Researcher: The target is a HAD superfamily phosphatase/phosphohexomutase from Candidatus Dependentiae.

Target sequence: MKIKAIIFDMDGTIIDTTDIWSKATDELIRLQKPDITPELLQAISKDIHGLALKATCNLIKDCLNSTDSVEELVNKKINIVSQLYSKGINFIPGFQEFYNYLKVRKLDTAVATNADAYSLKLAKTMLKLDNFFGNHIYDISYVNNIHKPNPDVYLYALNKINRQSNQCIAIEDSANGIKAAKSAGIFCIGINTSGDLETLSEADYIVDKYQDIDLDEISFKYF

Starting binder: SNELPEVLDEPFLQWAADVMDGMSEKLEREHLANIFQFFGITDPDQQELVRQRIEEIKERRRRQ

Backbone model:
Amino acid sequence: MKIKAIIFDMDGTIIDTTDIWSKATDELIRLQKPDITPELLQAISKDIHGLALKATCNLIKDCLNSTDSVEELVNKKINIVSQLYSKGINFIPGFQEFYNYLKVRKLDTAVATNADAYSLKLAKTMLKLDNFFGNHIYDISYVNNIHKPNPDVYLYALNKINRQSNQCIAIEDSANGIKAAKSAGIFCIGINTSGDLETLSEADYIVDKYQDIDLDEISFKYF
Amino acid sequence: SNELPEVLDEPFLQWAADVMDGMSEKLEREHLANIFQFFGITDPDQQELVRQRIEEIKERRRRQ
């Protein structure tokens, strides 16, 4: 088989953590204004989309006239994130079985993620990701915080595992992640963990679950 | 030897320093206490090394 390695995205691909930061934001808002309407909560959450942590907390402070400082809100939000991780996070169904199949086939594995260093450390601690990937877990801190859809984290992973892009498959659940993998020259499988097939439209191959991935068929047809 | 906790590596400490920029001393201590509790870091010497490393990162950034 010409395929030698699989490079995984993390959130929504390996683990069920896609929404943790947005859930933490919503919980922080509800703690600040317990009688908030769902409509106002949604409006604030929309305005927050894409903002960095401190900017998010500044907007929450201003919208709700909070007496907490921005720094106090930041601390509270991070504590909520930690509590959400502590309550339990799970592997995406089928991942562990697929990983075991890759190891029987002696394929290299790595992770390339947009996760910040904090989220990555929480995930590693809760699910012992080092047992699966060893040192081959790469977040944006390795690439000067350059995010997907830029290919940088995928190119870094390729270099560190010493593989060419045409020897690898990436697995992704997001449009930006798919763009990043393809920009790195890597064949990208989109996995439909969110239920939103439109986000996967640029993938080279689309599956609903890990059990649908037939590497021998993919290798024969596309490699 | 008395070393930084392995689980709190340099990328994490850089992120933590960024987050704590502008916090009061009291709030920094509360924030770090939650980190230490989550990761099970109970050794006071290791905790102090983490605080020192974060202050070094913040000081270096202020000079830039």
């Amino acid at each position: 088989m010409k395929i030698k390695a699989i490079i995984f995205d993390m959130d929504g691909t390996i683990i069920d953590t896609t929404d943790i930061w947005s859930k933490a934001t919503d919980e922080l808002i509800r703690l600040q204004k317990p009688d908030i309407t769902p409509e106002l909560l949604q409006a604030i959450s929309k305005d927050i989309h894409g903002l960095a942590l401190k900017a998010t907390c500044n907007l929450i402070k201003d919208c709700l006239n909070s007496t907490d400082s921005v720094e106090e809100l930041v601390n509270k939000k991070i504590n909520i994130v930690s509590q959400l991780y502590s309550k339990g996070i799970n592997f995406i169904p089928g991942f562990q079985e697929f990983y075991n199949y890759l190891k029987v086939r002696k394929l290299d594995t790595a992770v390339a993620t947009n996760a910040d260093a904090y989220s990555l450390k929480l995930a590693k601690t809760m699910l012992k990701l080092d047992n699966f990937f060893g040192n081959h877990i790469y977040d944006i801190s390795y690439v000067n915080n350059i995010h997907k859809p830029n290919p940088d984290v995928y190119l870094y992973a390729l270099n560190k595992i010493n593989r060419q892009s045409n020897q690898c498959i990436a697995i992704e659940d997001s449009a930006n992640g798919i763009k990043a993998a393809k920009s790195a020259g890597i064949f990208c499988i989109g996995i439909n963990t969110s239920g939103d097939l439109e986000t996967l439209s640029e993938a080279d191959y689309i599956v609903d679950k890990y059990q649908d991935i037939d590497l021998d068929e993919i290798s024969f047809k596309y490699f | 030897s008395n070393e930084l906790p392995e689980v709190l590596d340099e990328p994490f400490l850089q992120w933590a320093a960024d987050v704590m920029d502008g916090m009061s001393e009291k709030l920094e201590r509360e924030h770090l206490a939650n980190i230490f509790q989550f990761f099970g870091i109970t050794d006071p010497d290791q905790q102090e090394l983490v605080r020192q490393r974060i202050e070094e990162i913040k000081e270096r950034r202020r000079r830039q």

Modeller: All structures and outcomes here are model predictions, not experimental measurements.

Researcher: Does Pro11Leu/Phe12Arg, in the binder's first helix, strengthen binding?

Modeller: No, predicted binding gets far weaker, with no reliable placement of the binder. Pro11 only grazes target Ala117 and Ser141, while Phe12 rests against target Tyr118 and Lys121. Putting a positive charge beside that lysine may hurt, but this step cannot separate the mutations.

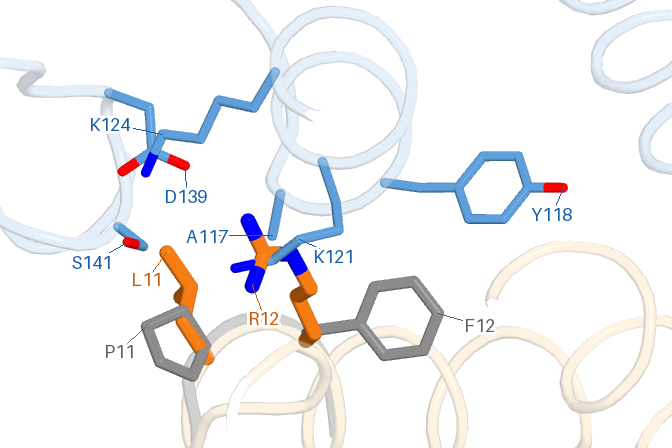
Pro11Leu/Phe12Arg laid onto the earlier pose near target Ala117, Tyr118 and Lys121, with old side chains gray, new ones orange and target residues blue. Dashes in these pictures mark polar contacts in a single prediction; the text follows the consensus of the predictions, so the two can differ.

Researcher: How would Met23Leu, in the loop between the binder's helices, change engagement?

Modeller: It greatly weakens predicted engagement. Met23 lies against target Glu71, and with leucine the binding mode becomes uncertain. A shorter, branched side chain may fit this spot poorly.

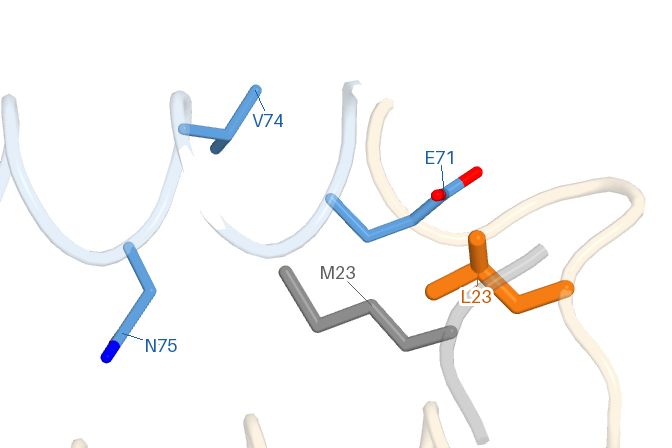
Met23Leu beside target Glu71, Val74 and Asn75.

Researcher: Is Val7Glu, in the binder's opening loop, favourable?

Modeller: No, it is predicted to be unfavourable. Val7's backbone hydrogen-bonds to target Lys121, whereas glutamate hardly reaches that lysine, despite their opposite charges.

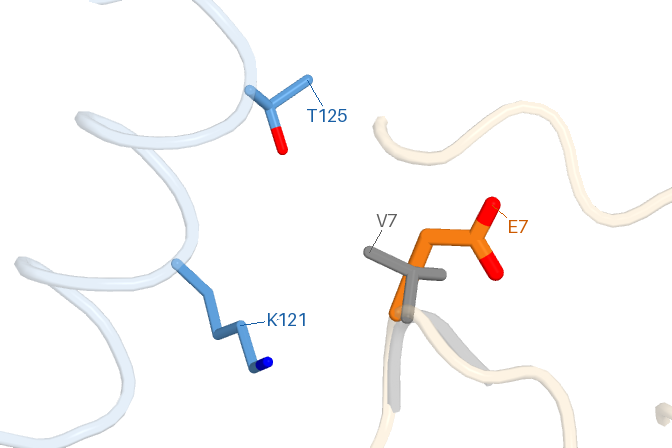
Val7Glu near target Lys121 and Thr125.

Researcher: What is your best estimate for Val19Gln/Leu27Lys?

Modeller: It weakens binding greatly, by this prediction, leaving no dependable pose. Val19, in the binder's first helix, meets target Ile78; Leu27, in the second, lies along target Glu71, Glu72 and Asn75. Both turn polar, so lost hydrophobic packing at either could be responsible.

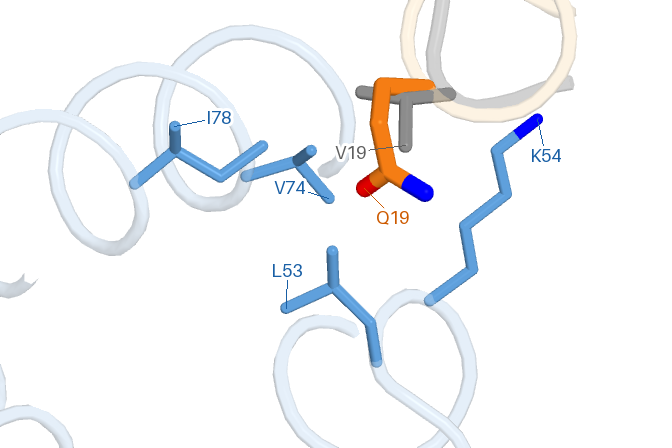
Val19Gln laid onto the earlier pose near target Leu53, Lys54, Val74 and Ile78.

Researcher: Does Phe12Asn/Asn34Gln strengthen binding?

Modeller: No, modelled binding gets much weaker, and the binder's position is unresolved. The ring against target Tyr118 and Lys121 is removed, and Asn34, which hydrogen-bonds from the second helix to target Asn79, is lengthened. Both variants lacking Phe12 fare badly, suggesting it matters, though neither isolates it.

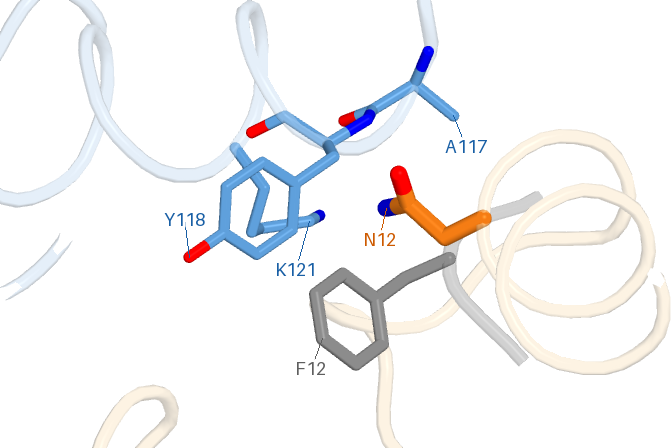
Phe12Asn beside target Ala117, Tyr118 and Lys121.

Researcher: How would Met23Glu change engagement?

Modeller: It sharply weakens predicted engagement, with no convincing complex. An acid replaces methionine beside target Glu71, inviting repulsion. Since leucine also fares badly, methionine's shape probably matters as well as its neutrality.

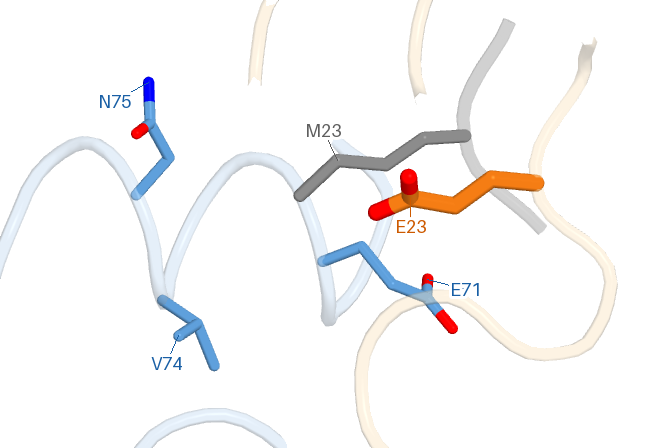
Met23Glu beside target Glu71, Val74 and Asn75.

Researcher: Is Asp18Ala, in the binder's first helix, favourable?

Modeller: It is predicted to be neutral, so the template stays. The hydrogen bond to target Lys54 comes from the backbone, and alanine keeps it. Binder Trp15 gains contact with target Trp21, without evident benefit.

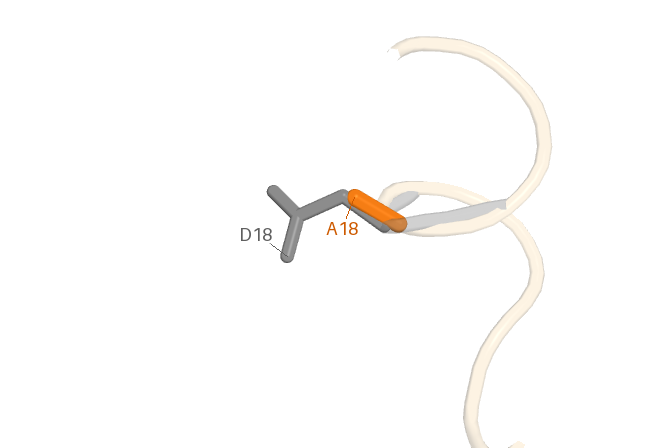
Asp18Ala, with no target residue close enough to draw.

Researcher: What is your estimate for His31Phe, in the binder's second helix?

Modeller: It strengthens predicted binding and joins the template. Histidine hydrogen-bonds to target Asn75 and touches target Ile78; phenylalanine keeps only the Ile78 contact, which binder Val19 loses. A nonpolar ring plausibly suits that isoleucine enough to outweigh the missing bond.

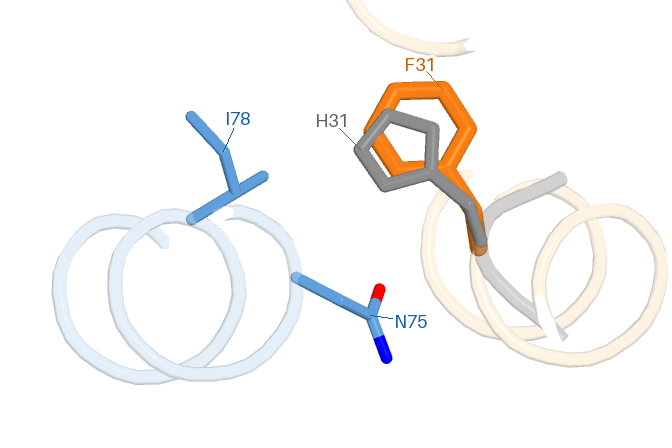
His31Phe beside target Asn75 and Ile78.

Researcher: Does Asp18Glu/Met23Lys strengthen binding?

Modeller: No, computed binding gets far weaker. Binder Glu18 loses the backbone bond to target Lys54. Lys23 keeps methionine's contacts with target Glu71 and Asn75 and adds hydrogen bonds to Asn75 and the Glu71 backbone. Binder Leu27 trades packing against Asn75 for a backbone bond. These bonds may not repay partly burying a charge, but either mutation could be responsible.

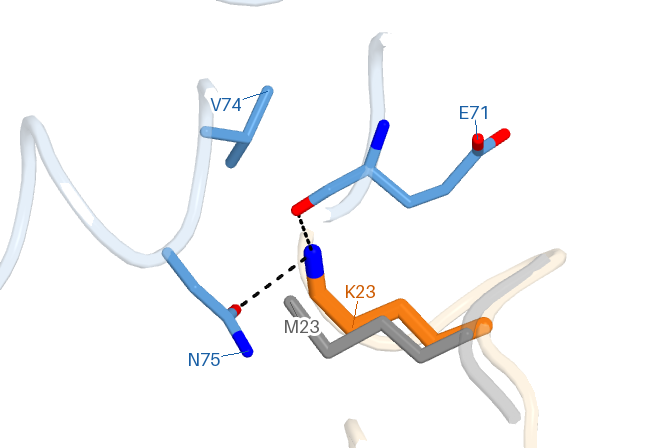
Met23Lys beside target Glu71, Val74 and Asn75.

Researcher: How would Asp21Gln, in the binder's connecting loop, change engagement?

Modeller: It leaves predicted engagement about unchanged and is not kept. The backbone bond to target Lys54 survives, so the charge seems dispensable, although binder Phe38 loses touch with target Thr125.

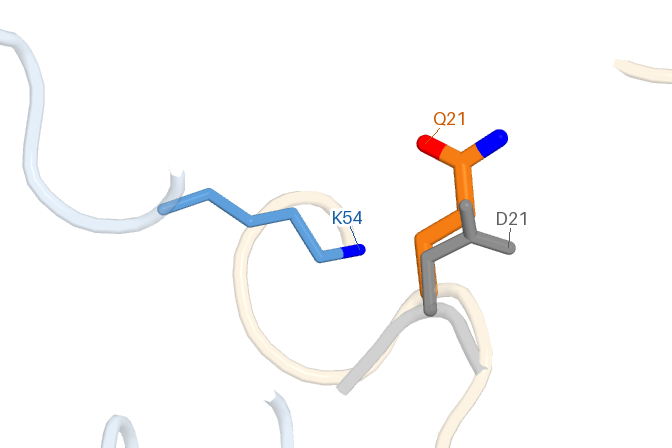
Asp21Gln near target Lys54.

Researcher: Is Glu30Lys, in the binder's second helix, favourable?

Modeller: It is neutral in the prediction, and the template stands. Either residue merely brushes target Asn75, which may explain why reversing the charge matters little. Binder Val19 picks up target Leu53.

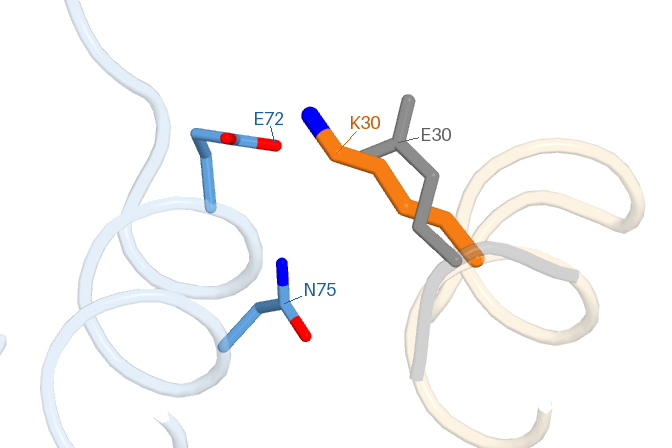
Glu30Lys near target Glu72 and Asn75.

Researcher: What is your estimate for Val7Trp/Pro11Val?

Modeller: It weakens predicted binding. Trp7 retains valine's backbone bond and packing with target Lys121, and Val11 stays as peripheral as proline. Binder Trp15 and Phe39 gain contact with target Ala117 and Tyr118, respectively, but Phe38 leaves target Thr125 and Met126. The contacts don't clearly explain the decline.

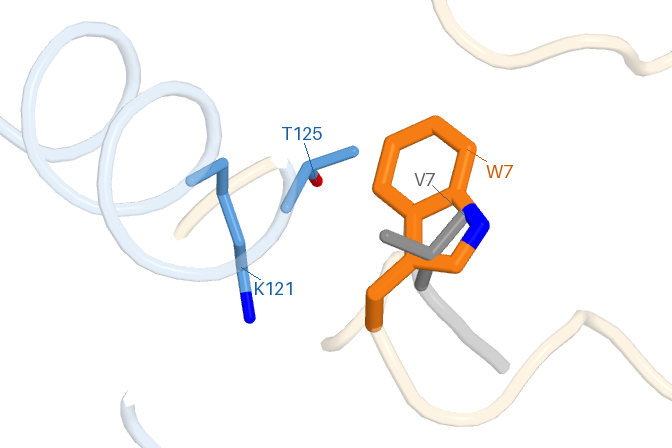
Val7Trp near target Lys121 and Thr125.

Researcher: Does Asp21Glu strengthen binding?

Modeller: No, predicted binding stays about the same, so it is not adopted. The longer acid keeps the backbone bond to target Lys54, as glutamine does, while binder Trp15 gains contact with target Asp116.

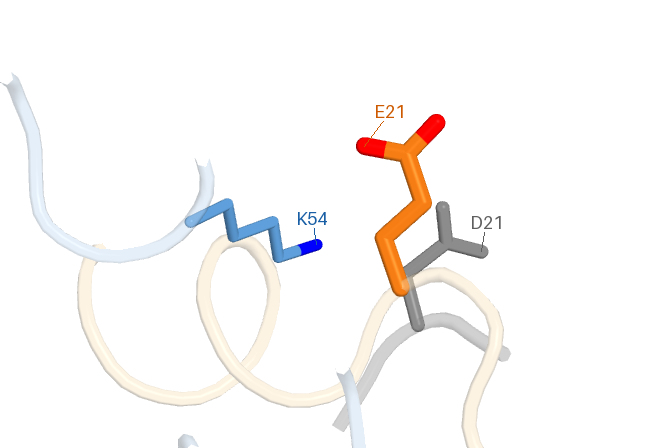
Asp21Glu near target Lys54.

Researcher: How would Phe38Leu, in the binder's second helix, change engagement?

Modeller: It weakens modelled engagement. Phenylalanine spans target Tyr85, Ser86, Leu122, Thr125 and Met126, while leucine holds only Leu122. This broad patch seems to need size as well as hydrophobicity.

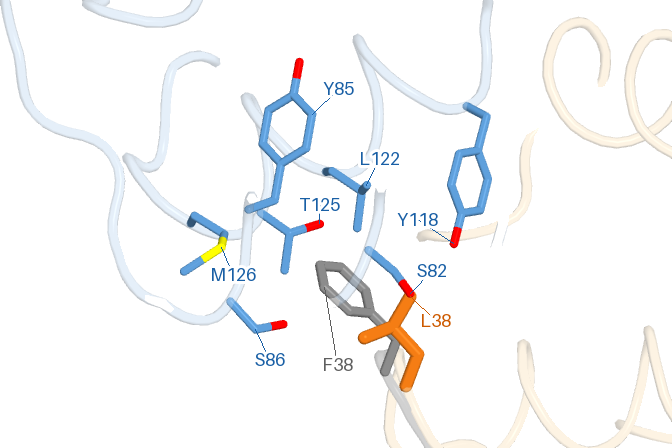
Phe38Leu among target Tyr85, Ser86, Leu122, Thr125 and Met126.

Researcher: Is the neighbouring Phe39Tyr favourable?

Modeller: No, it is predicted to be strongly unfavourable. Tyrosine keeps phenylalanine's contacts with target Lys121 and Thr125 but loses Leu122. Its hydroxyl finds no hydrogen bond on the target and may push the ring off that leucine.

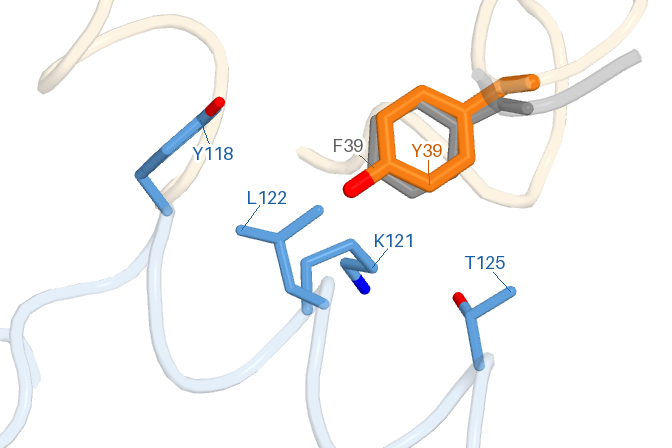
Phe39Tyr beside target Tyr118, Lys121, Leu122 and Thr125.

Researcher: What is your estimate for Met20Gln, in the binder's first helix?

Modeller: It strengthens binding, by this prediction, and enters the template. Neither residue makes lasting contact with the target, so the contacts don't explain the gain.

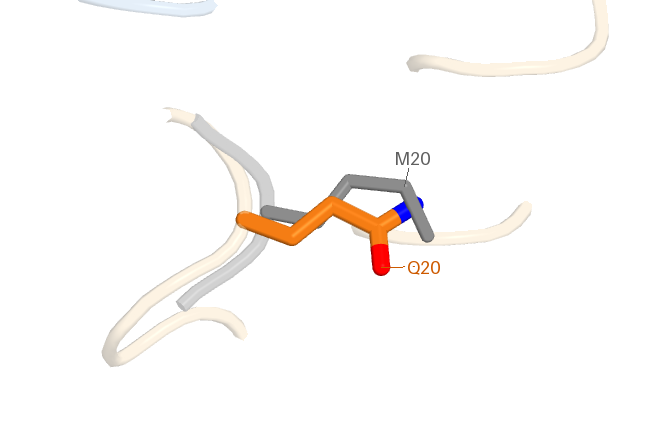
Met20Gln, with no target residue close enough to draw.

Researcher: Does Asp18Glu/Ile35Arg strengthen binding?

Modeller: Yes, it strengthens predicted binding, and both are carried forward. Binder Glu18 gives up the backbone bond to target Lys54 and just skims target Asn145. In the second helix, Ile35 makes no sustained contact, whereas arginine hydrogen-bonds to target Asn79 and Tyr118 and lies against the tyrosine. Binder Phe31 gains target Asn75 and Phe39 gains Tyr118, while Phe12 loses Lys121 and Phe38 loses Thr125 and Met126. Arginine's reach is a plausible explanation, but neither mutation is tested alone.

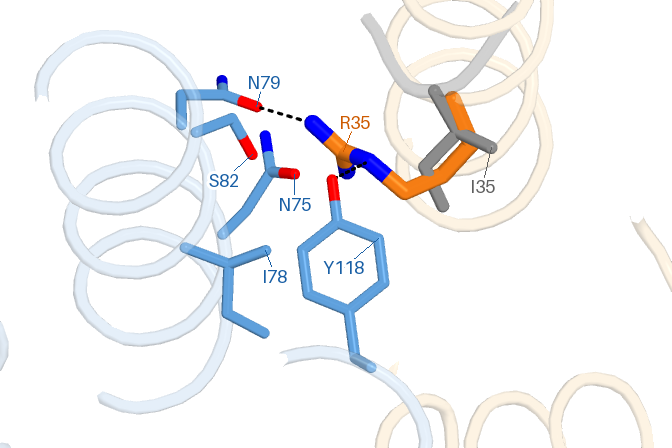
Ile35Arg among target Asn75, Ile78, Asn79, Ser82 and Tyr118.

Researcher: Which design is best overall?

Modeller: The one carrying Asp18Glu/Met20Gln/His31Phe/Ile35Arg, predicted to be far better than the start, with a confidently modelled interface.

Final binder: SNELPEVLDEPFLQWAAEVQDGMSEKLEREFLANRFQFFGITDPDQQELVRQRIEEIKERRRRQ

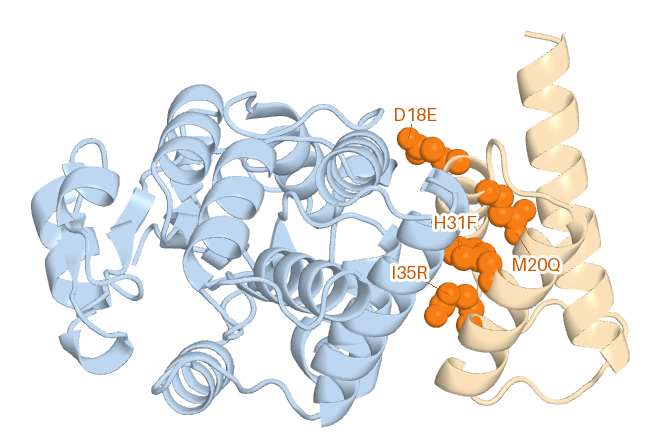
The final complex, with the target pale blue, the binder pale orange and side chains that differ from the start as orange spheres.

Researcher: What does this target want from a binder?

Modeller: The predictions favour aromatic and hydrophobic side chains over target Ile78, Tyr118, Lys121 and Leu122. Binder Phe12, Trp15, Val19, Phe31, Phe38 and Phe39 cover that surface, with direct evidence for phenylalanine at 31, 38 and 39. Binder Met23 and Leu27 lie against the target helix bearing Glu71, where methionine appears hard to replace.

Polar links complete the predicted interface: binder Asn34 and Arg35 reach target Asn79, Arg35 also bonds to target Tyr118, and binder Val7's backbone and Asp9's charge hold target Lys121. Binder positions 18, 21 and 30 tolerate the single substitutions tried, and glutamine is favoured over methionine at 20.

The predictions argue against replacing binder Met23, putting glutamate at 7, shrinking Phe38 or adding a hydroxyl to Phe39. Less certainly, since those mutations come in pairs, they discourage polar replacements for Phe12, Val19 and Leu27.